# Sequential redesign of a nanobody against a glutaredoxin-like protein

The target is a glutaredoxin-like protein from the sponge group Heteroscleromorpha; the sequence used may be a single domain of it. Glutaredoxins are small proteins best known for thiol-disulfide chemistry. The binder is a nanobody of 119 residues. Every structure and every effect on binding described here comes from a prediction model, not from a laboratory measurement.

Target sequence: MAARFLSSFSRQLPVLTFFTKQGGCSLCEEARTILDKYKDQFVYEEVCIDTSEGAKWYEAYKHDIPVLHINGRYLMKHRINEDKLLEALSSK

Starting nanobody: QVQLVESGGGLVQAGGSLRLSCAASGSISDNYMMGWYRQAPGKQRELVATISSNDDIDYADSVKGRFTISRDNAKNTVYLQMNSLKPEDTAVYYCRHIAFSVTDPEDYWGQGTQVTVSS

Computed backbone of the complex, before any changes:
Amino acid sequence: MAARFLSSFSRQLPVLTFFTKQGGCSLCEEARTILDKYKDQFVYEEVCIDTSEGAKWYEAYKHDIPVLHINGRYLMKHRINEDKLLEALSSK
Amino acid sequence: QVQLVESGGGLVQAGGSLRLSCAASGSISDNYMMGWYRQAPGKQRELVATISSNDDIDYADSVKGRFTISRDNAKNTVYLQMNSLKPEDTAVYYCRHIAFSVTDPEDYWGQGTQVTVSS
């Protein structure tokens, strides 16, 4: 059962939450390019802070985007440090 | 419910030093970002320095090499050592704590402490 096997495998991956905004965020696009390189090592979640769905994060993160959480915990912000990212993905 | 108590502000001559303290009390999460923002008259509030529970430290370019943020976990206190102060560092300095206890941010601000650097 390839689909079930892949589903069970993906549920063991850490959840990576990417906090971004709609349009006009070059740092957010740079971060996406880096995250795409490791997309098989995490479950990707995106929170857009300037939408109604992400609005609770707007005041917290409006000066700090993009922000990255792993498994609900703050990891880093602004630019992705790839060494720190890989360390966090391997220890989770 | 986090309460923040700031101290250490005041008047100092250019080239001097100050050390700000921010003691956090209440229900302190092990998943947070804490630090200092400042606002000068007629300017927007800006990041000065932050430290996260996983020791991710960030400084504004204008203070790198002069200011140092540190944490004493036993006291739930964050310090900002400000050396080589300049008149442009004059501002109200706000301690901030953001806790991530349940997918929602819980954002707390101190009342602010005035730092005045005379030329």

Both chains are numbered sequentially from their first residue, so the nanobody numbers do not follow an antibody scheme. In the starting model, CDR3 lies largely against a helical stretch of the target: F100 packs on W57, Y61, H69 and Y74, P105 sits on K56, W57 and A60, and R96 pairs with D64. CDR1 and CDR2 face the strand residues R73 to K77, where binder D30 meets R73 and binder D58 meets K77. This design is the first baseline. A mutation is carried forward only when the prediction places it above the current baseline.

1. The first round makes the mutation F100L in CDR3. The phenylalanine packs on the target's W57, Y61, H69 and Y74. In the model, the F100L change seems to help, and L100 enters the baseline. The leucine keeps W57, Y61 and Y74 but gives up H69. Elsewhere, the backbone of binder R45 gains a hydrogen bond to H63, while the N31 side chain loses one to the backbone of G72. A likely reason is that a smaller, still greasy side chain suits this aromatic patch better than a full ring.

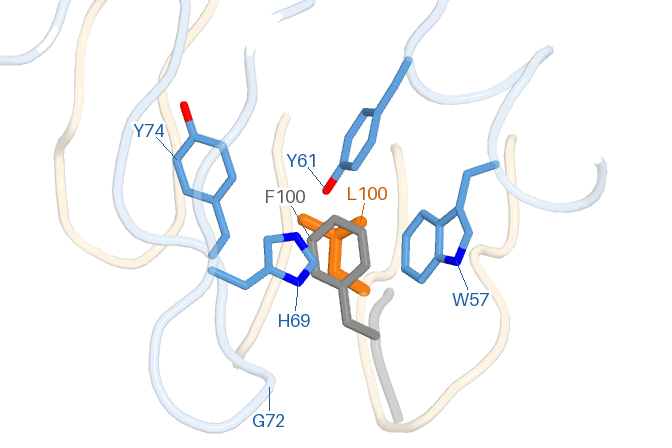
Close-up of F100L, with the old side chain in gray, the new one in orange and target residues W57, Y61, H69, G72 and Y74 in blue. Only one of the repeated predictions is pictured each time, with dashes for its possible hydrogen bonds; the discussion ignores those that don't recur across predictions.

2. The second round tests D107L, near the end of CDR3, where the aspartate makes only slight contact with the target's E59 and A60. Against the baseline, D107L is predicted to leave the binder about as good as before, so D107 stays. The leucine packs more fully on E59 and A60, and N31 regains its bond to the backbone of G72, but binder R96 no longer packs on A60. The gains and the loss may simply offset one another.

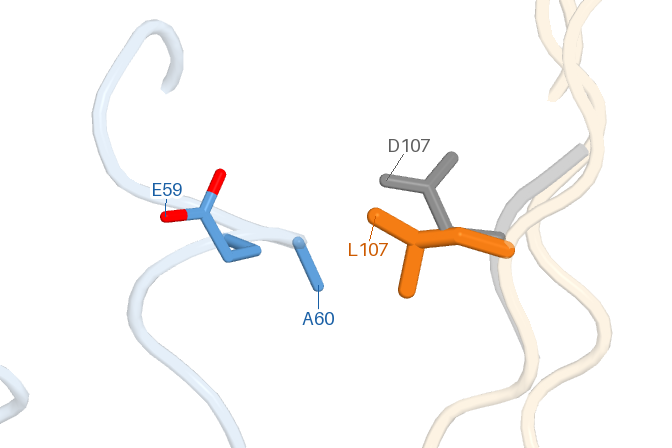
Close-up of D107L, with target residues E59 and A60.

3. The third round combines D58T in CDR2 with P105Y in CDR3. D58 forms a salt bridge with the target's K77 and a hydrogen bond to H78; P105 packs on W57 and A60. Relative to the baseline, D58T/P105Y is predicted to favor complex formation with the target, and both mutations are kept. T58 still packs on K77 and H78, without the salt bridge. Y105 covers K56, W57 and A60, and its side chain bonds to the backbone of K56. The added aromatic surface and hydroxyl of Y105 offer a plausible reason, but the round cannot divide the credit.

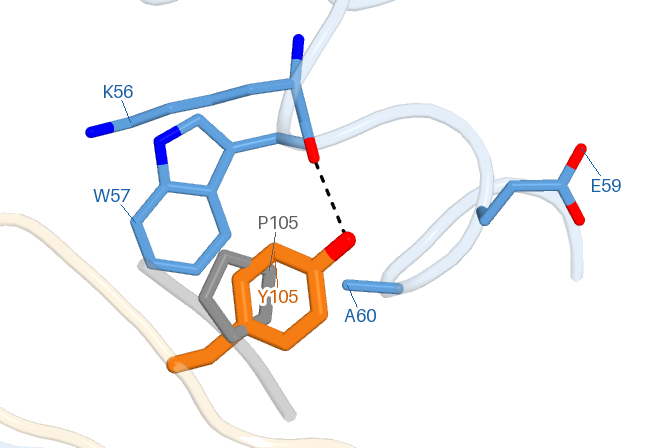
Close-up of P105Y, with target residues K56, W57, E59 and A60.

4. The fourth round joins two CDR2 mutations, D56K and T58I. D56 bonds to the target's Y74, packs on Y74 and M76, and forms a salt bridge with K84; T58 packs on K77 and H78. Against the baseline, D56K/T58I likely loses on binding, and by a large predicted margin, so neither is kept. The model settles on no reliable placement, which leaves no new contacts to interpret. One possible cause is charge: a lysine at 56 replaces an attraction to K84 with a repulsion. The share due to T58I is unknown.

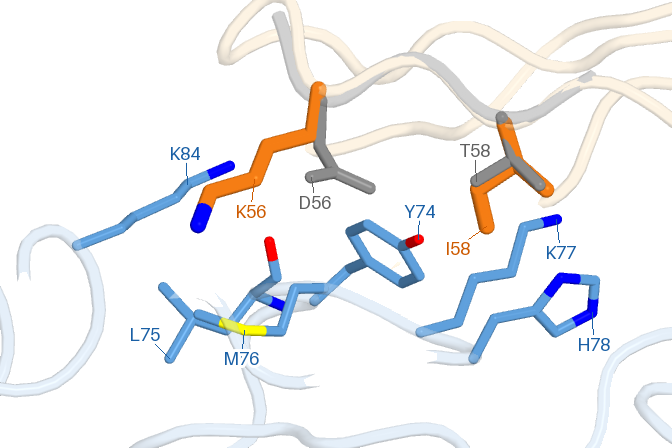
D56K and T58I laid onto the earlier design's pose, with target residues Y74, L75, M76, K77, H78 and K84.

5. The fifth round pairs M33R in CDR1 with S101K in CDR3. M33 packs on the target's Y74 and K77, while S101 only grazes G72. The M33R/S101K change seems, in the model, to hurt badly, and the baseline stands. Again no dependable pose emerges. An arginine at 33 would put a positive charge where methionine had lain beside K77, which may contribute, though the two mutations are not separated.

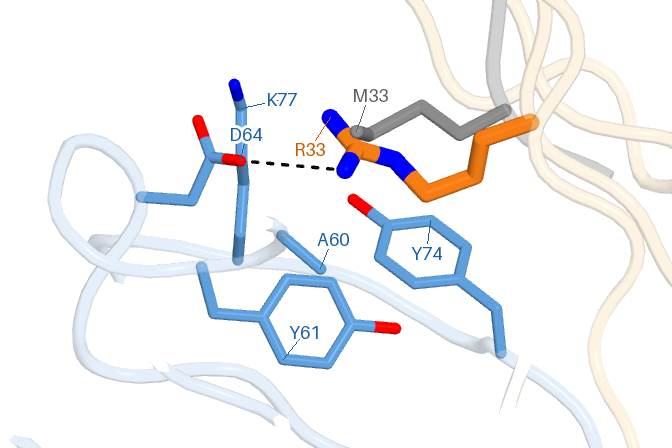
Close-up of M33R, with target residues A60, Y61, D64, Y74 and K77.

6. The sixth round combines D56E with L100Y. D56 holds Y74, M76 and K84 as before, and L100 packs on the target's W57, H69 and Y74. Against the baseline, D56E/L100Y is predicted to leave a poorer binder, and it is set aside. E56 keeps the salt bridge with K84 but loses Y74 and M76. Y100 gains packing on Y61 and a hydrogen bond to it. Meanwhile D30 loses its salt bridge with R73, N31 its bond to the backbone of Y74, and M33 its packing on K77. The losses around the strand may outweigh what Y100 gains.

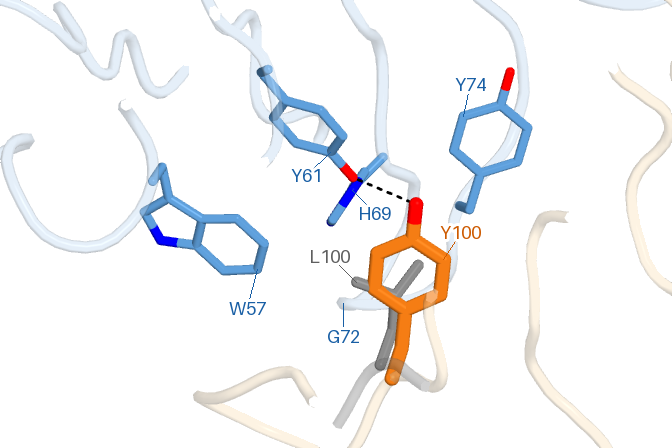
Close-up of L100Y, with target residues W57, Y61, H69, G72 and Y74.

7. The seventh round changes one residue, Y105S. The tyrosine packs on the target's K56, W57 and A60, and its side chain bonds to the backbone of K56. Relative to the baseline, Y105S is predicted to disfavor complex formation strongly, so Y105 remains. S105 touches only W57, and L100 also loses its packing on W57, though M33 picks up Y61. Serine is probably too small to replace the surface that tyrosine covers.

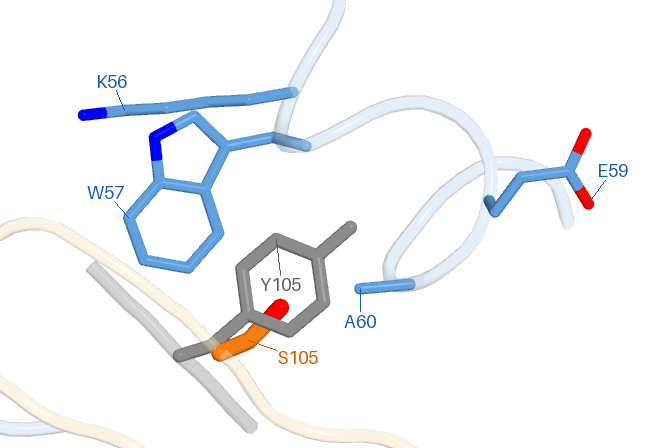
Close-up of Y105S, with target residues K56, W57, E59 and A60.

8. The eighth round joins D30E in CDR1 to L100K in CDR3. D30 makes a salt bridge with the target's R73 and a hydrogen bond to it through its own backbone; L100 packs on W57, H69 and Y74. Against the baseline, D30E/L100K likely loses on binding, with a large predicted drop, and is discarded. No trustworthy pose results. Since D30E preserves the charge, placing a charged lysine among aromatic residues is the more obvious suspect, but the pair was not split.

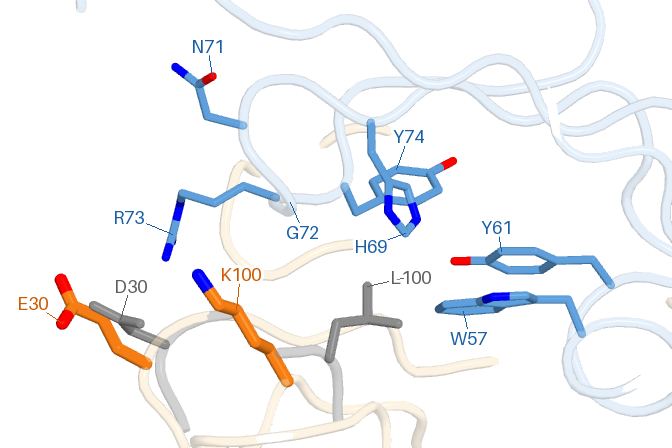
L100K and D30E laid onto the earlier design's pose, with target residues W57, Y61, H69, N71, G72, R73 and Y74.

9. The ninth round makes two CDR3 mutations, R96Y and Y105F. R96 forms a salt bridge with the target's D64, packs on A60, and bonds through its side chain to the backbones of E59 and A60. Y105 has the contacts described in round 7. The R96Y/Y105F change seems, by prediction, to hurt severely, and the baseline is unchanged. The placement is unreliable here too. Tyrosine cannot supply the positive charge that meets D64, and phenylalanine lacks the hydroxyl that reaches K56; either loss could matter.

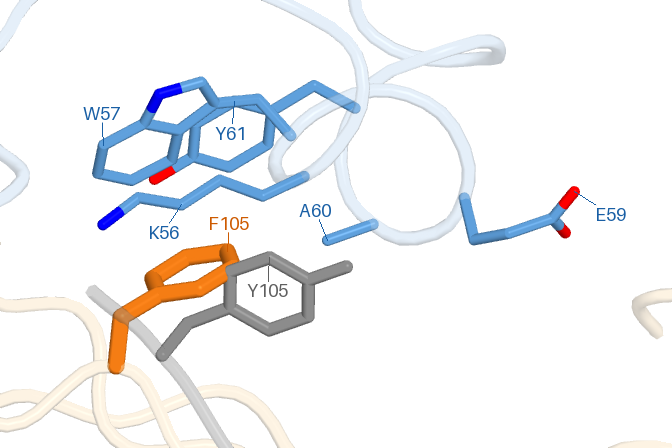
Close-up of Y105F, with target residues K56, W57, E59, A60 and Y61.

10. The tenth round combines M33I with S101T. M33 packs on the target's Y74 and K77, and S101 lies lightly against G72. Against the baseline, M33I/S101T is predicted to leave a better binder, and both mutations are carried forward. I33 packs on Y61 and Y74 instead of Y74 and K77, while T101 touches G72 as slightly as serine did. A compact, nonpolar side chain between two tyrosines is a reasonable explanation, although T101 may also contribute.

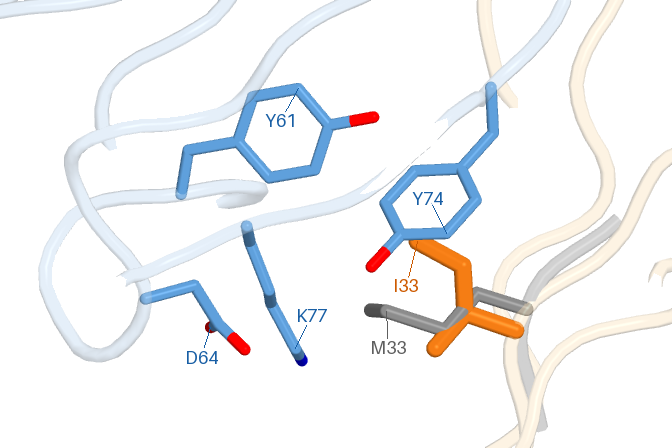
Close-up of M33I, with target residues Y61, D64, Y74 and K77.

11. The eleventh round tests D30L with Y105M. D30 is paired with the target's R73, and Y105 packs on W57 and A60 while bonding to the backbone of K56. Relative to the baseline, D30L/Y105M is predicted to disfavor complex formation by a wide margin, and it is dropped. No firm pose is available. Leucine removes the charge facing R73, and methionine removes the hydroxyl facing K56, so either mutation, or both, may be responsible.

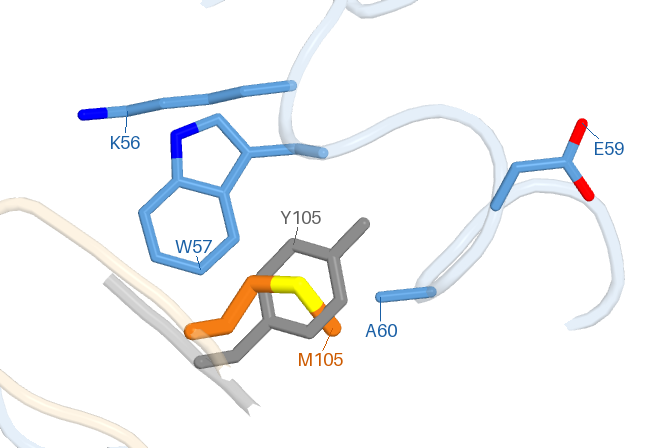
Close-up of Y105M, with target residues K56, W57, E59 and A60.

12. The twelfth round makes T58D, returning position 58 to its original aspartate within the newer baseline. T58 packs on the target's K77 and H78. Against the baseline, T58D likely loses on binding, according to the prediction, and T58 is retained. D58 keeps that packing and regains both the salt bridge with K77 and the hydrogen bond to H78, while binder D61 loses its salt bridge with R79. The local contacts look richer, so they do not explain the result.

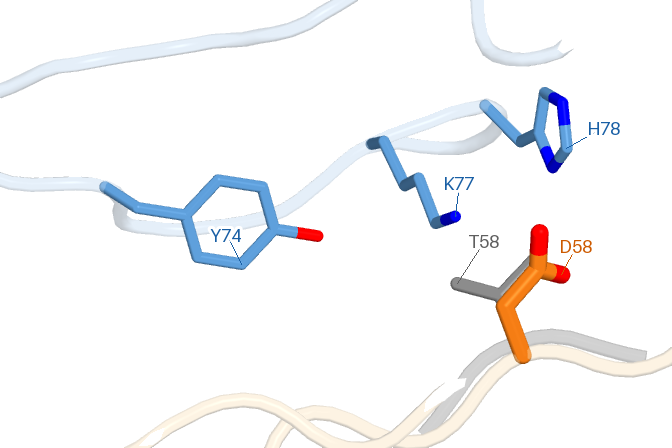
Close-up of T58D, with target residues Y74, K77 and H78.

13. The thirteenth round makes S52A in CDR2, where the serine packs on the target's Y74. The S52A change seems, in the model, to help, and A52 joins the baseline. The alanine still packs on Y74, and the side chain of neighboring N54 gains a hydrogen bond to the backbone of Y74. Losing a polar hydroxyl that had no listed partner on the target may suit this aromatic contact.

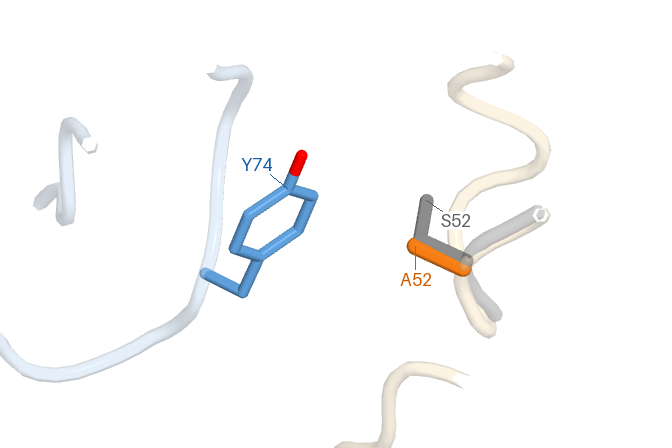
Close-up of S52A, with target residue Y74.

14. The fourteenth round makes R96G alone. The arginine joins the target's D64 by a salt bridge, packs on A60 and bonds to the backbones of E59 and A60. Against the baseline, R96G is predicted to leave a much poorer binder, and R96 stays. G96 has no steady contact with the target; L100 gains H69, but T50 loses its packing on K77. Glycine has no side chain to replace the arginine's charge or reach, which fits the size of the drop.

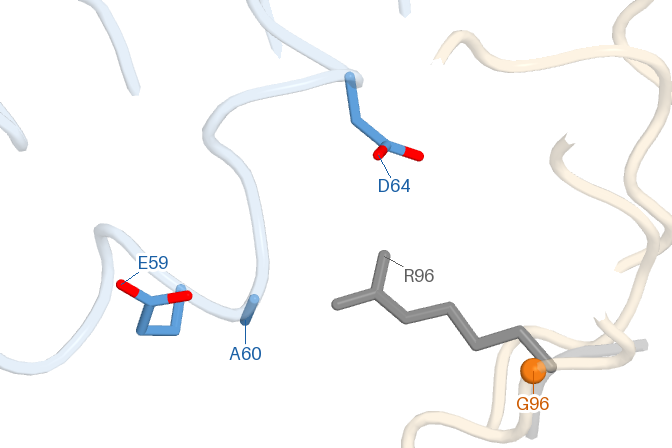
Close-up of R96G, with target residues E59, A60 and D64.

15. The fifteenth round pairs D30Y with D56M. D30 holds the target's R73, and D56 bonds to Y74 and packs on Y74 and M76. Relative to the baseline, D30Y/D56M is predicted to disfavor complex formation strongly, and neither mutation is kept. The model gives no secure pose. Both replacements remove a negative charge from a region containing R73, K77 and K84, a plausible but unseparated cause.

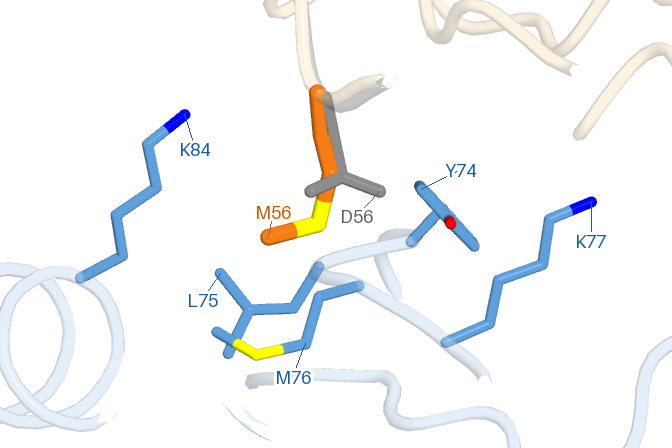
D56M laid onto the earlier design's pose, with target residues Y74, L75, M76, K77 and K84.

16. The sixteenth round tests L100Y by itself. L100 packs on the target's W57 and Y74. Against the baseline, L100Y likely loses on binding, with a large predicted drop, so L100 is kept. Y100 packs on W57, Y61, H69 and Y74 and forms a hydrogen bond to Y61. These added contacts do not account for the outcome; the bulk of the ring may carry a cost that a contact list does not show.

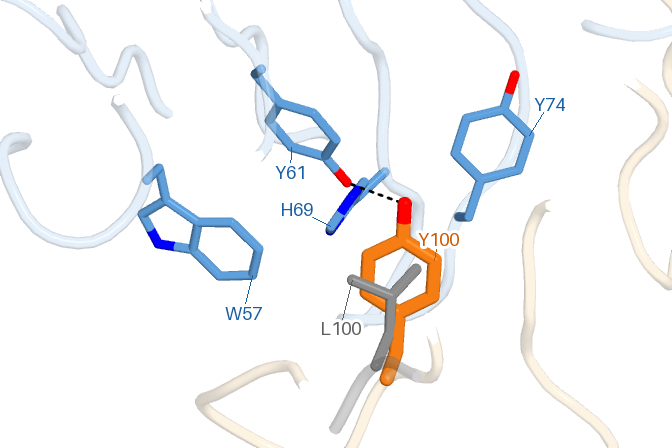
Close-up of L100Y, with target residues W57, Y61, H69 and Y74.

The best design is therefore the baseline set in round 13, which carries M33I, S52A, D58T, F100L, S101T and P105Y. It is predicted to be a far better binder than the starting nanobody, with a confidently modelled interface.

Final nanobody: QVQLVESGGGLVQAGGSLRLSCAASGSISDNYIMGWYRQAPGKQRELVATIASNDDITYADSVKGRFTISRDNAKNTVYLQMNSLKPEDTAVYYCRHIALTVTDYEDYWGQGTQVTVSS

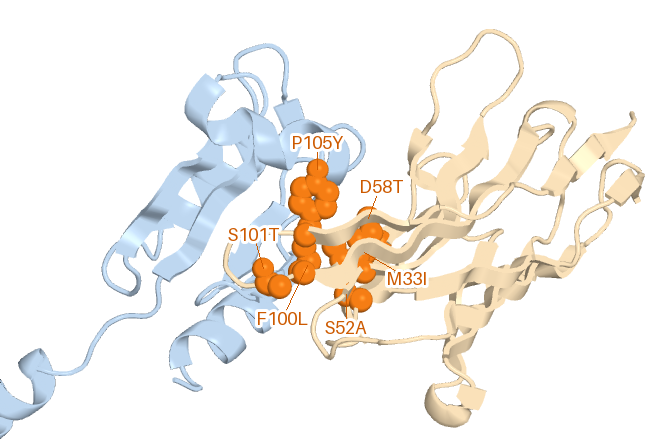
The whole final complex, with the target in pale blue, the binder in pale orange and the side chains that differ from the start as orange spheres.

**What this target wants from a binder**

The predictions favor a binder that joins two surfaces. Against the target's helix, position 105 wants tyrosine, which covers W57 and A60 and reaches the backbone of K56; serine alone is predicted to be much poorer, while phenylalanine and methionine failed only in company. Position 96 wants arginine for D64, E59 and A60, and losing it to glycine is costly by itself. Position 100 favors leucine: phenylalanine and tyrosine both score below it in the predictions despite touching more of the target, and lysine failed alongside D30E.

Against the strand, small or compact side chains suit Y74: alanine at 52 and, with T101 alongside, isoleucine at 33. Threonine at 58 is favored over aspartate, even though aspartate can pair with K77. Aspartates at 30 and 56 face R73 and Y74, and no replacement tried at either was favored, though each was tested only in a pair. Position 107 appears tolerant.

What to avoid, then, is new positive charge near K77 and K84, loss of the arginine facing D64, and added bulk at 100. More contacts do not guarantee a better prediction, as positions 58 and 100 both show.